# Nanobody substitutions against an Actinomycetota protein

The target is a pyridoxamine 5'-phosphate oxidase putative domain-containing protein from Actinomycetota.

Target sequence: MSVKIVPDALSEHLLGREFVYLVTHNGERSHVVALRPTINAATLRFEQTGRTPLANVVSNQLVTLTWAPCDEKYAHEHARYSVVADGVAVVDGEAIIVTVTNAVLHRPA

Starting nanobody, numbered sequentially along its chain: QLQLVESGGGLVQAGGSMRLSCAASRNIETFILGWHRQAPGKQRELVAKIVLKYTIYADSVKGRFTISRDNTKNTVYLQMNSLKVEDTAVYYCAALNYKTLEQYWGQGTQVTVSS

Folding the sequences together gives this model.
């Protein structure tokens, strides 16, 4: 079950979610790393990702972001849902900047 | 600091075309650039965005609107074709510094599409 999120409103759904998994791809294998970005609207900045995400983004700008469900105490209507987002990434030195193009709240079927 | 000034808005008949320009006060190469709009009684919404070479469009404008940039003139454009009454809004140029995530807005330009 999925509920669409307007990308610019993404941060409204992230209270209580401590980190995000950044999924990058090199055409053969996905790489997943847990990170804590800074965020404004639909744009995230990851300062320290490691070399594999940097190399993957250079070869393939399309990335996926996912946040785990959070505690219902955060008065967040969809706290029990994961957040899943598609994004376009660029490299800035050792940082990765992701602009979200699509996002959903997702609950296992 | 970055200043953004929109121009090119006005009145146009449905089915017509219009081109908006946004002049930036300095170099725009370190910015994610875009256009947003706000119709009366509605919240501001994304229209189009450029992320380096990748362009992103709202579903409601795909195939009709084209965002572009000219770095030598520090200018961002929005070409709007096949305009609809629903496109009536104040259009805002937007720039986000991707190093600091600071967001800058223009003052807006009115676009009115008449039937």
């Amino acid at each position: 079950m999925s509920v669409k999120i307007v990308p610019d409103a993404l941060s409204e759904h992230l209270l209580g979610r401590e980190f995000v998994y950044l999924v990058t791809h090199n055409g053969e294998r996905s790489h997943v790393v847990a990170l804590r970005p800074t965020i404004n609207a639909a744009t995230l900045r990851f300062e320290q990702t490691g070399r594999t995400p940097l190399a993957n983004v250079v070869s393939n700008q399309l990335v996926t972001l996912t946040w785990a469900p959070c505690d219902e105490k955060y008065a967040h209507e969809h706290a029990r849902y994961s957040v899943v987002a598609d994004g376009v990434a660029v490299v800035d030195g050792e940082a990765i900047i992701v602009t979200v193009t699509n996002a959903v709240l997702h609950r296992p079927a | 600091q970055l200043q953004l000034v929109e121009s090119g808005g006005g009145l146009v008949q449905a089915g017509g075309s219009m081109r908006l320009s946004c002049a930036a006060s300095r170099n725009i190469e370190t910015f994610i650039l875009g256009w947003h709009r706000q119709a009366p009684g509605k919240q501001r919404e994304l229209v189009a965005k450029i992320v380096l070479k990748y362009t992103i469009y709202a579903d409601s404008v795909k195939g009709r609107f084209t965002i572009s940039r000219d770095n030598t003139k520090n200018t961002v454009y929005l070409q709007m074709n096949s305009l609809k009454v629903e496109d009536t809004a104040v259009y805002y140029c937007a720039a986000l510094n991707y190093k600091t995530l600071e967001q800058y807005w223009g003052q807006g330009t009115q676009v009115t599409v008449s039937s």

All structures and binding effects here are computed predictions that have not been tested experimentally.

## 1. I32K + I56H

Binder I32, in CDR1, grazes target T43, I97 and T99, while I56, in CDR2, rests against target T99 and T101. With I32K + I56H introduced, predicted affinity falls. No reliable pose emerges. Polar side chains may suit these spots poorly, but neither substitution can be blamed alone. The starting sequence remains the working design.

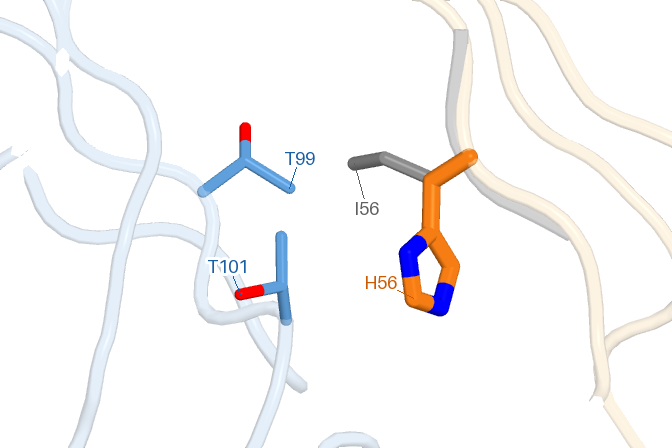
I56H near target T99 and T101, with the variant overlaid on the earlier pose (old side chain gray, new orange, target residues blue). Here and below, any dashes link polar atoms that lie close in one sampled model; the text goes by what most predictions agree on, which may be fewer bonds.

## 2. K49V + V51I

In CDR2, K49 lightly touches target D8, A42, T43 and T99, and binder V51 sits against target T99. The pair K49V + V51I registers worse predicted affinity and is dropped. The binder cannot be placed confidently, so contacts offer no explanation.

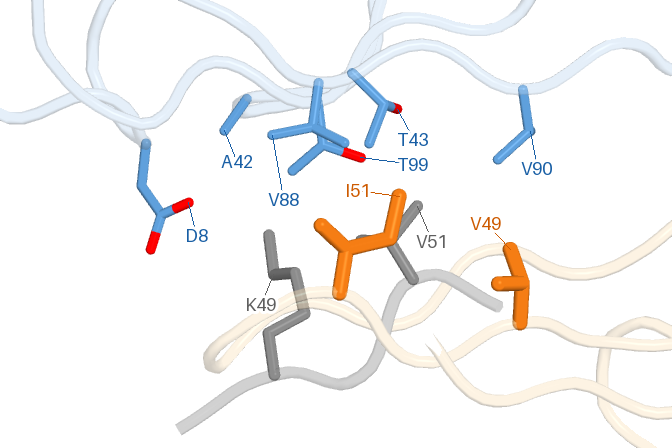
K49V + V51I with target D8, A42, T43, V88, V90 and T99.

## 3. T30S + I32V

Both substitutions remove a carbon from CDR1, where T30 has no lasting target contact and I32 brushes target T43, I97 and T99. After T30S + I32V, computed affinity is lower. The pose is too uncertain to show why, and neither change is kept.

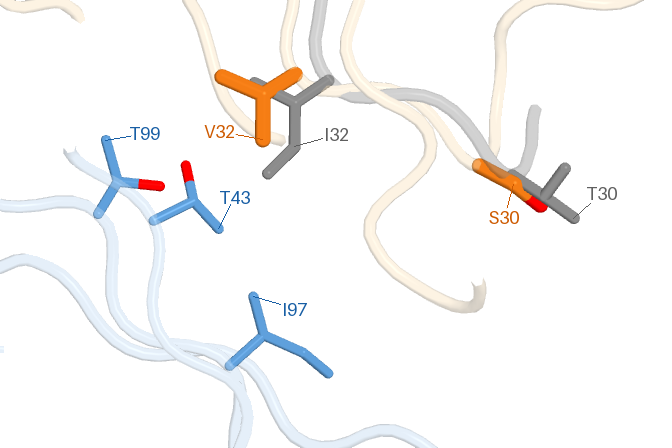
T30S + I32V with target T43, I97 and T99.

## 4. L96T + Q103E

In CDR3, L96 lies against target N40 and T43, and binder Q103 just reaches target N40. The bottom line on L96T + Q103E is greatly improved predicted binding, and this becomes the working design.

Binder T96 has no steady contact, while E103 skims target N40 and A41. CDR2 contacts shift too: binder K49, L52 and I56 gain packing with target T99, D92 and V88, respectively, while binder V51 loses target T99 and binder Y54 loses target V88. The binder may be settling differently as a whole.

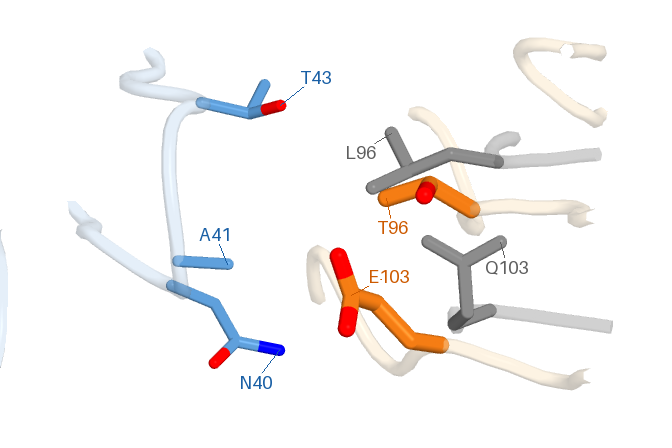
L96T + Q103E with target N40, A41 and T43.

## 5. E103Q

Binder E103, skimming target N40 and A41, returns to glutamine. In summary, E103Q is a neutral change in the prediction. Glutamine makes the same light contacts, and binder K49 gains a hydrogen bond to target T43.

Because this design differs from the start only by L96T, that substitution appears to account for the previous gain, perhaps by relieving crowding. The working design keeps E103.

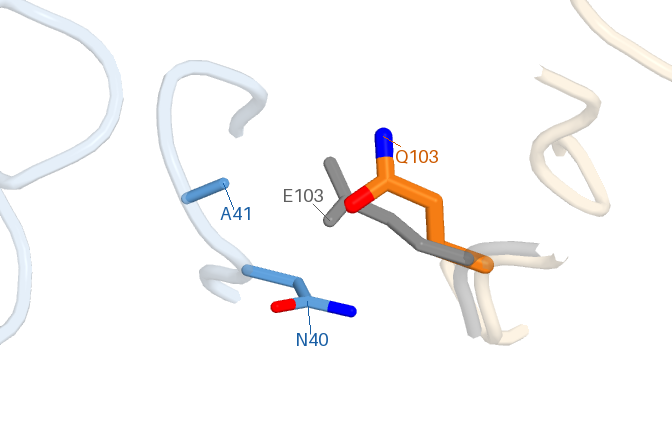
E103Q with target N40 and A41.

## 6. Y54P

Binder Y54, in CDR2, leans on target Q61 and V90. When Y54P is applied, binding should weaken sharply. No dependable pose is found. Proline removes the aromatic ring and restricts the backbone, either of which could disturb the loop. Y54 stays.

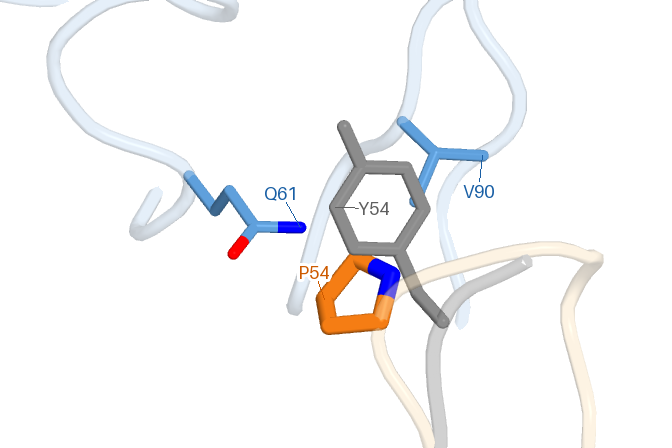
Y54P overlaid on the earlier pose, with target Q61 and V90.

## 7. Y54W

The same tyrosine, against target Q61 and V90, becomes a larger aromatic residue. With Y54W introduced, modeled affinity drops. Tryptophan meets the same partners, so contacts do not explain the loss; tyrosine's size or hydroxyl may fit better. The working design is unchanged.

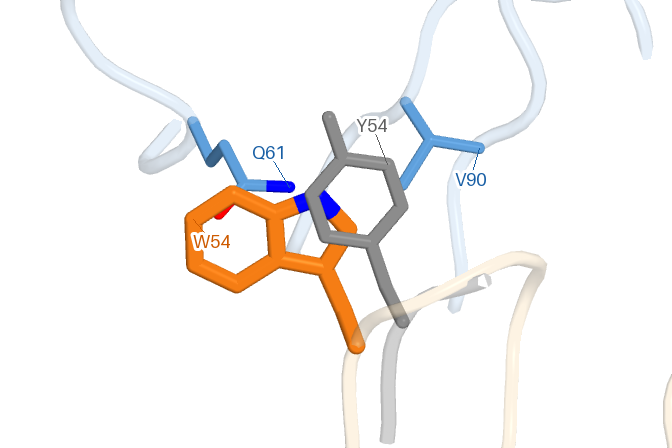
Y54W with target Q61 and V90.

## 8. L52R

Binder L52, in CDR2, rests on target V90 and D92. L52R registers improved predicted affinity and joins the working design.

Arginine still lies on target V90 and adds a hydrogen bond to the backbone of target V91. Its hydrocarbon stem and polar tip plausibly suit a strand offering both kinds of partner. Binder Y54 trades target Q61 and V90 for V88. Binder I56 and T96 gain packing with target T101 and T43, respectively, while binder K49 loses it with target T99.

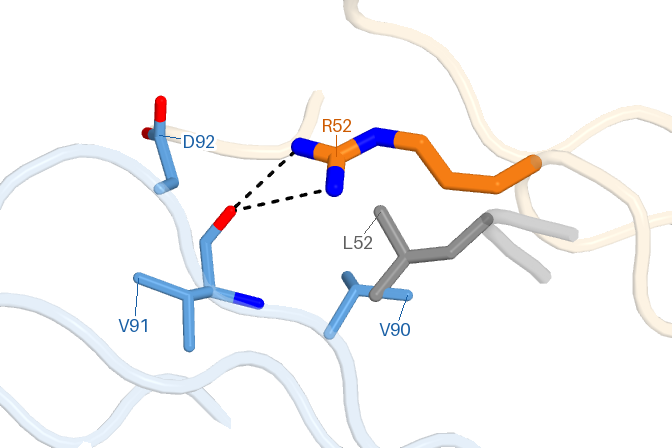
L52R with target V90, V91 and D92, the old binder overlaid on the new pose.

## 9. Y98F

Binder Y98, in CDR3, makes a backbone hydrogen bond to target R45 and sits against target I97. After Y98F, expected affinity is higher, and the substitution is carried forward. Phenylalanine retains both contacts and adds packing against target V90 and D92. Losing the hydroxyl probably lets the ring settle into this largely nonpolar patch.

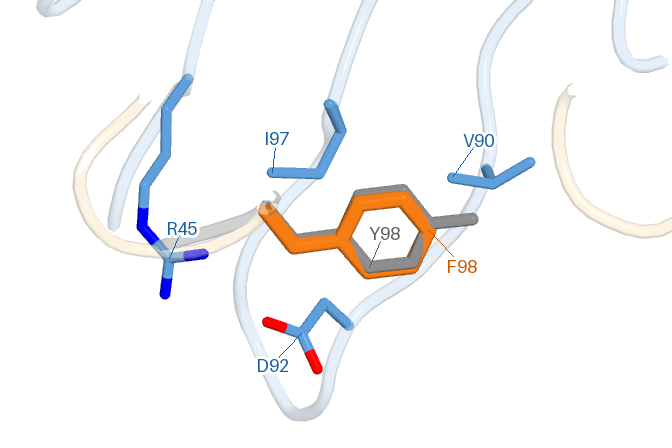
Y98F with target R45, V90, D92 and I97.

## 10. R52S

Binder R52 covers target V90 and hydrogen-bonds to the backbone of target V91. The verdict on R52S is much poorer predicted binding. Serine hardly reaches V90, the hydrogen bond disappears, and binder K49 loses a salt bridge with target D8. Serine is probably too short, and R52 stays.

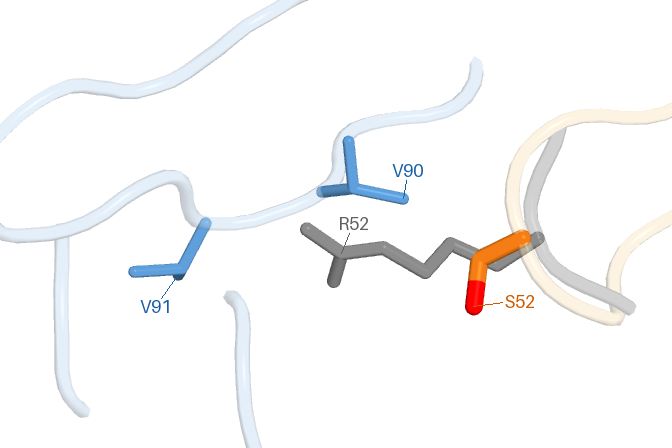
R52S with target V90 and V91.

## 11. R52M

Methionine, long but uncharged, replaces the arginine contacting target V90 and V91. Overall, R52M is a large predicted setback and is discarded. Packing on V90 survives without the hydrogen bond, suggesting that length alone is insufficient. Binder I56 gains target V88, but binder K49, V51 and Y54 lose their respective interactions with target D8, T99 and L62.

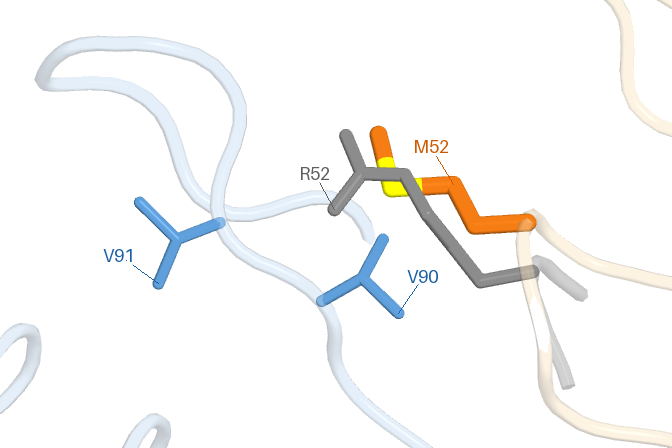
R52M with target V90 and V91.

## 12. I32V

In the working design, I32 now sits against target T43. When I32V is applied, binding should remain about the same. Valine only grazes target T43 and T99, and binder K99 stops packing against target R45. A slightly smaller side chain seems tolerable here, but I32 is retained.

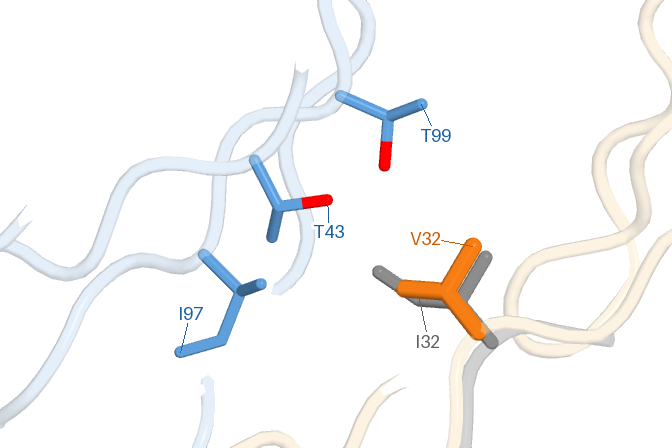
I32V with target T43, I97 and T99.

## 13. I32L

Binder I32, on target T43, becomes its differently branched isomer. With I32L introduced, predicted affinity declines, so I32 stays.

Leucine brushes target T43, V90, I97 and T99. Binder K49 trades its salt bridge with target D8 for packing on target T99. Binder V51 leaves that threonine for target V88 and a backbone hydrogen bond to target Q61, and binder F98 loses target V90. Branching near the backbone, shared by isoleucine and valine, may better support the neighboring loops.

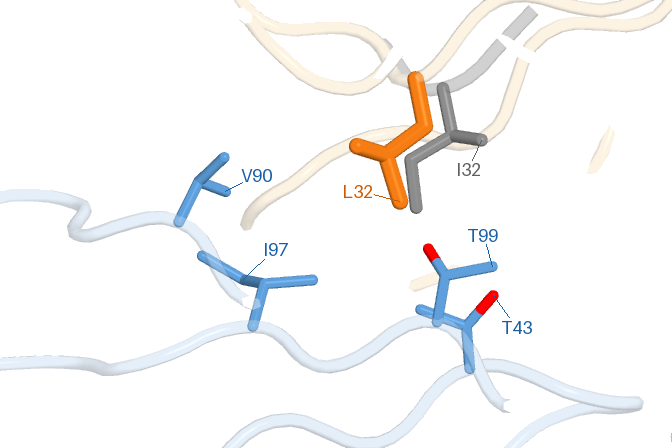
I32L with target T43, V90, I97 and T99.

## 14. F98W

Binder F98 lies across target V90, D92 and I97, with a backbone hydrogen bond to target R45. F98W registers essentially unchanged computed affinity. Tryptophan keeps these contacts except for D92, while binder K99 loses packing with target R45. The patch apparently accommodates a larger ring without rewarding it, and F98 remains.

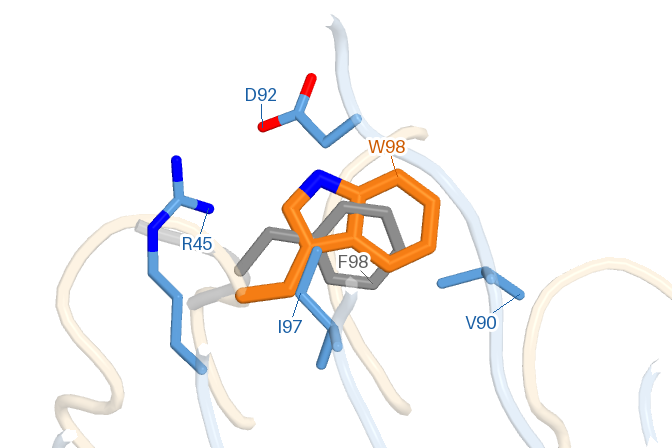
F98W with target R45, V90, D92 and I97.

## 15. K99Y

Binder K99, in CDR3, forms a salt bridge with target D92 while lying against target R45, another positive charge. After K99Y, predicted affinity is far lower, so K99 is kept.

Tyrosine rests on both residues but cannot form the salt bridge. Binder R52 pairs with target D92 instead, binder F98 loses target V90, and target D8 loses its bridge to binder K49 while the like-charged binder E103 draws near. Lysine's charge pairing probably outweighs its repulsion from target R45.

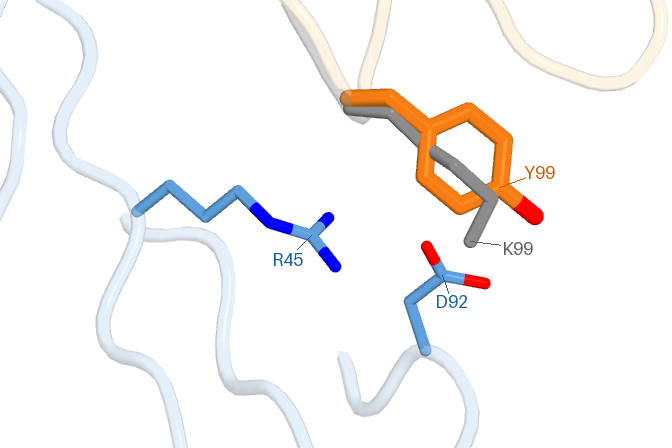
K99Y with target R45 and D92.

## 16. R52L

Binder R52, contacting target V90 and the V91 backbone, reverts to leucine. The bottom line on R52L is much poorer modeled binding. Leucine keeps the V90 contact but has no side-chain hydrogen-bond donor, again pointing to arginine's polar tip. Binder Y54 exchanges target L62 for Q61, binder F98 loses target V90, and binder K49 loses its bridge to target D8. R52 stays.

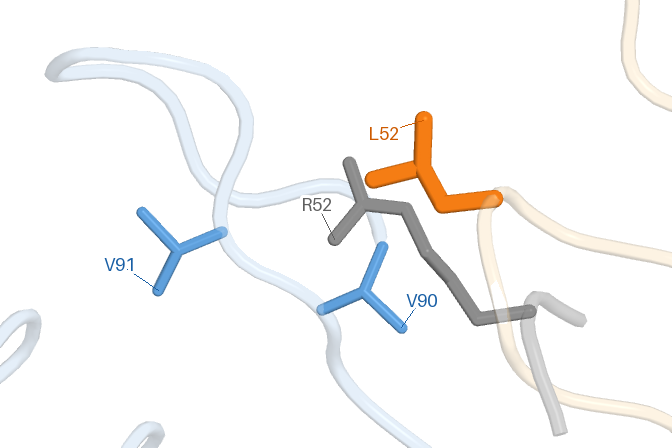
R52L with target V90 and V91.

## 17. I32V + E102K

Binder I32 rests on target T43, whereas E102, in CDR3, has no persistent target contact. In sum, I32V + E102K is predicted to be neutral and is not adopted. Valine again grazes target T43 and T99, and lysine just reaches target N40. Since I32V alone is also neutral, the charge at binder position 102 seems to matter little.

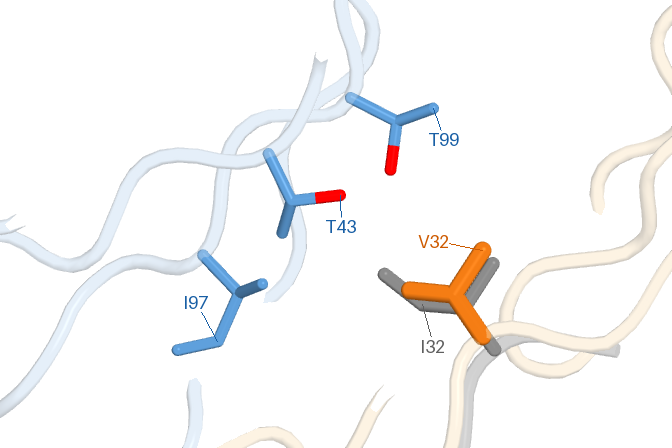
I32V with target T43, I97 and T99.

## 18. F98Y + L101S

Binder F98 contacts target R45, V90, D92 and I97. Binder L101, also in CDR3, nestles among target T38, I39, N40, T43, L44 and R45, with a backbone hydrogen bond to N40. When F98Y + L101S is applied, binding should weaken greatly, and the pair is rejected.

No trustworthy pose results. Design 8 holds a pose with Y98 and differs from this one only by L101S, so losing leucine's broad nonpolar contact is the likelier main cause.

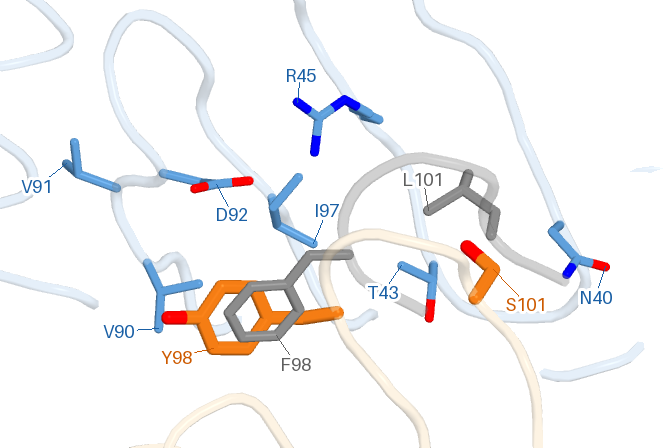
F98Y + L101S with target N40, T43, R45, V90, V91, D92 and I97.

## What this target wants from a binder

The best overall is design 9, carrying L52R + L96T + Y98F + Q103E. Its predicted binding is far better than the starting nanobody's, with moderate confidence in the modeled interface.

Final sequence: QLQLVESGGGLVQAGGSMRLSCAASRNIETFILGWHRQAPGKQRELVAKIVRKYTIYADSVKGRFTISRDNTKNTVYLQMNSLKVEDTAVYYCAATNFKTLEEYWGQGTQVTVSS

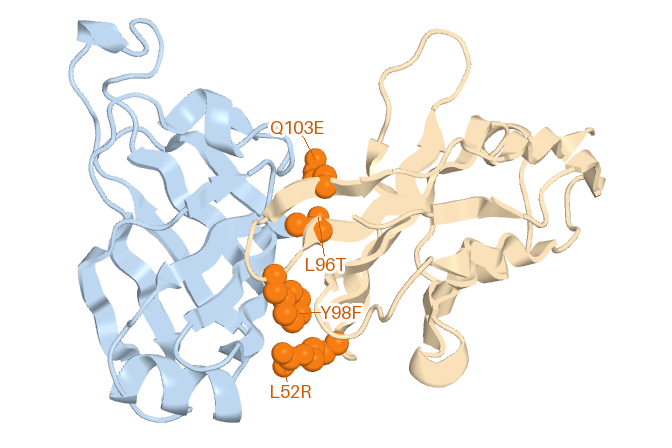
The final complex, target pale blue and binder pale orange, with side chains changed from the start as orange spheres.

The predictions favor a binder whose CDR2 and CDR3 cover the target's strands with nonpolar packing and a few well-placed polar bonds. In CDR3, they favor leucine at 101 against the target's T38–R45 stretch, phenylalanine or tryptophan at 98 over target V90 and I97, and lysine at 99 paired with target D92. At binder position 96, the smaller threonine is preferred to leucine.

In CDR2, they favor arginine at 52, reaching the backbone of target V91, and tyrosine at 54. Binder V51 and I56 add packing around target T99, and binder K49 pairs with target D8, although none of these three is changed alone. Binder position 32 accepts isoleucine or valine in the improved design, and 102 and 103 tolerate the charge changes tried.

The predictions argue against serine, methionine or leucine at binder position 52, proline or tryptophan at 54, leucine at 32, tyrosine at 99 and, probably, serine at 101.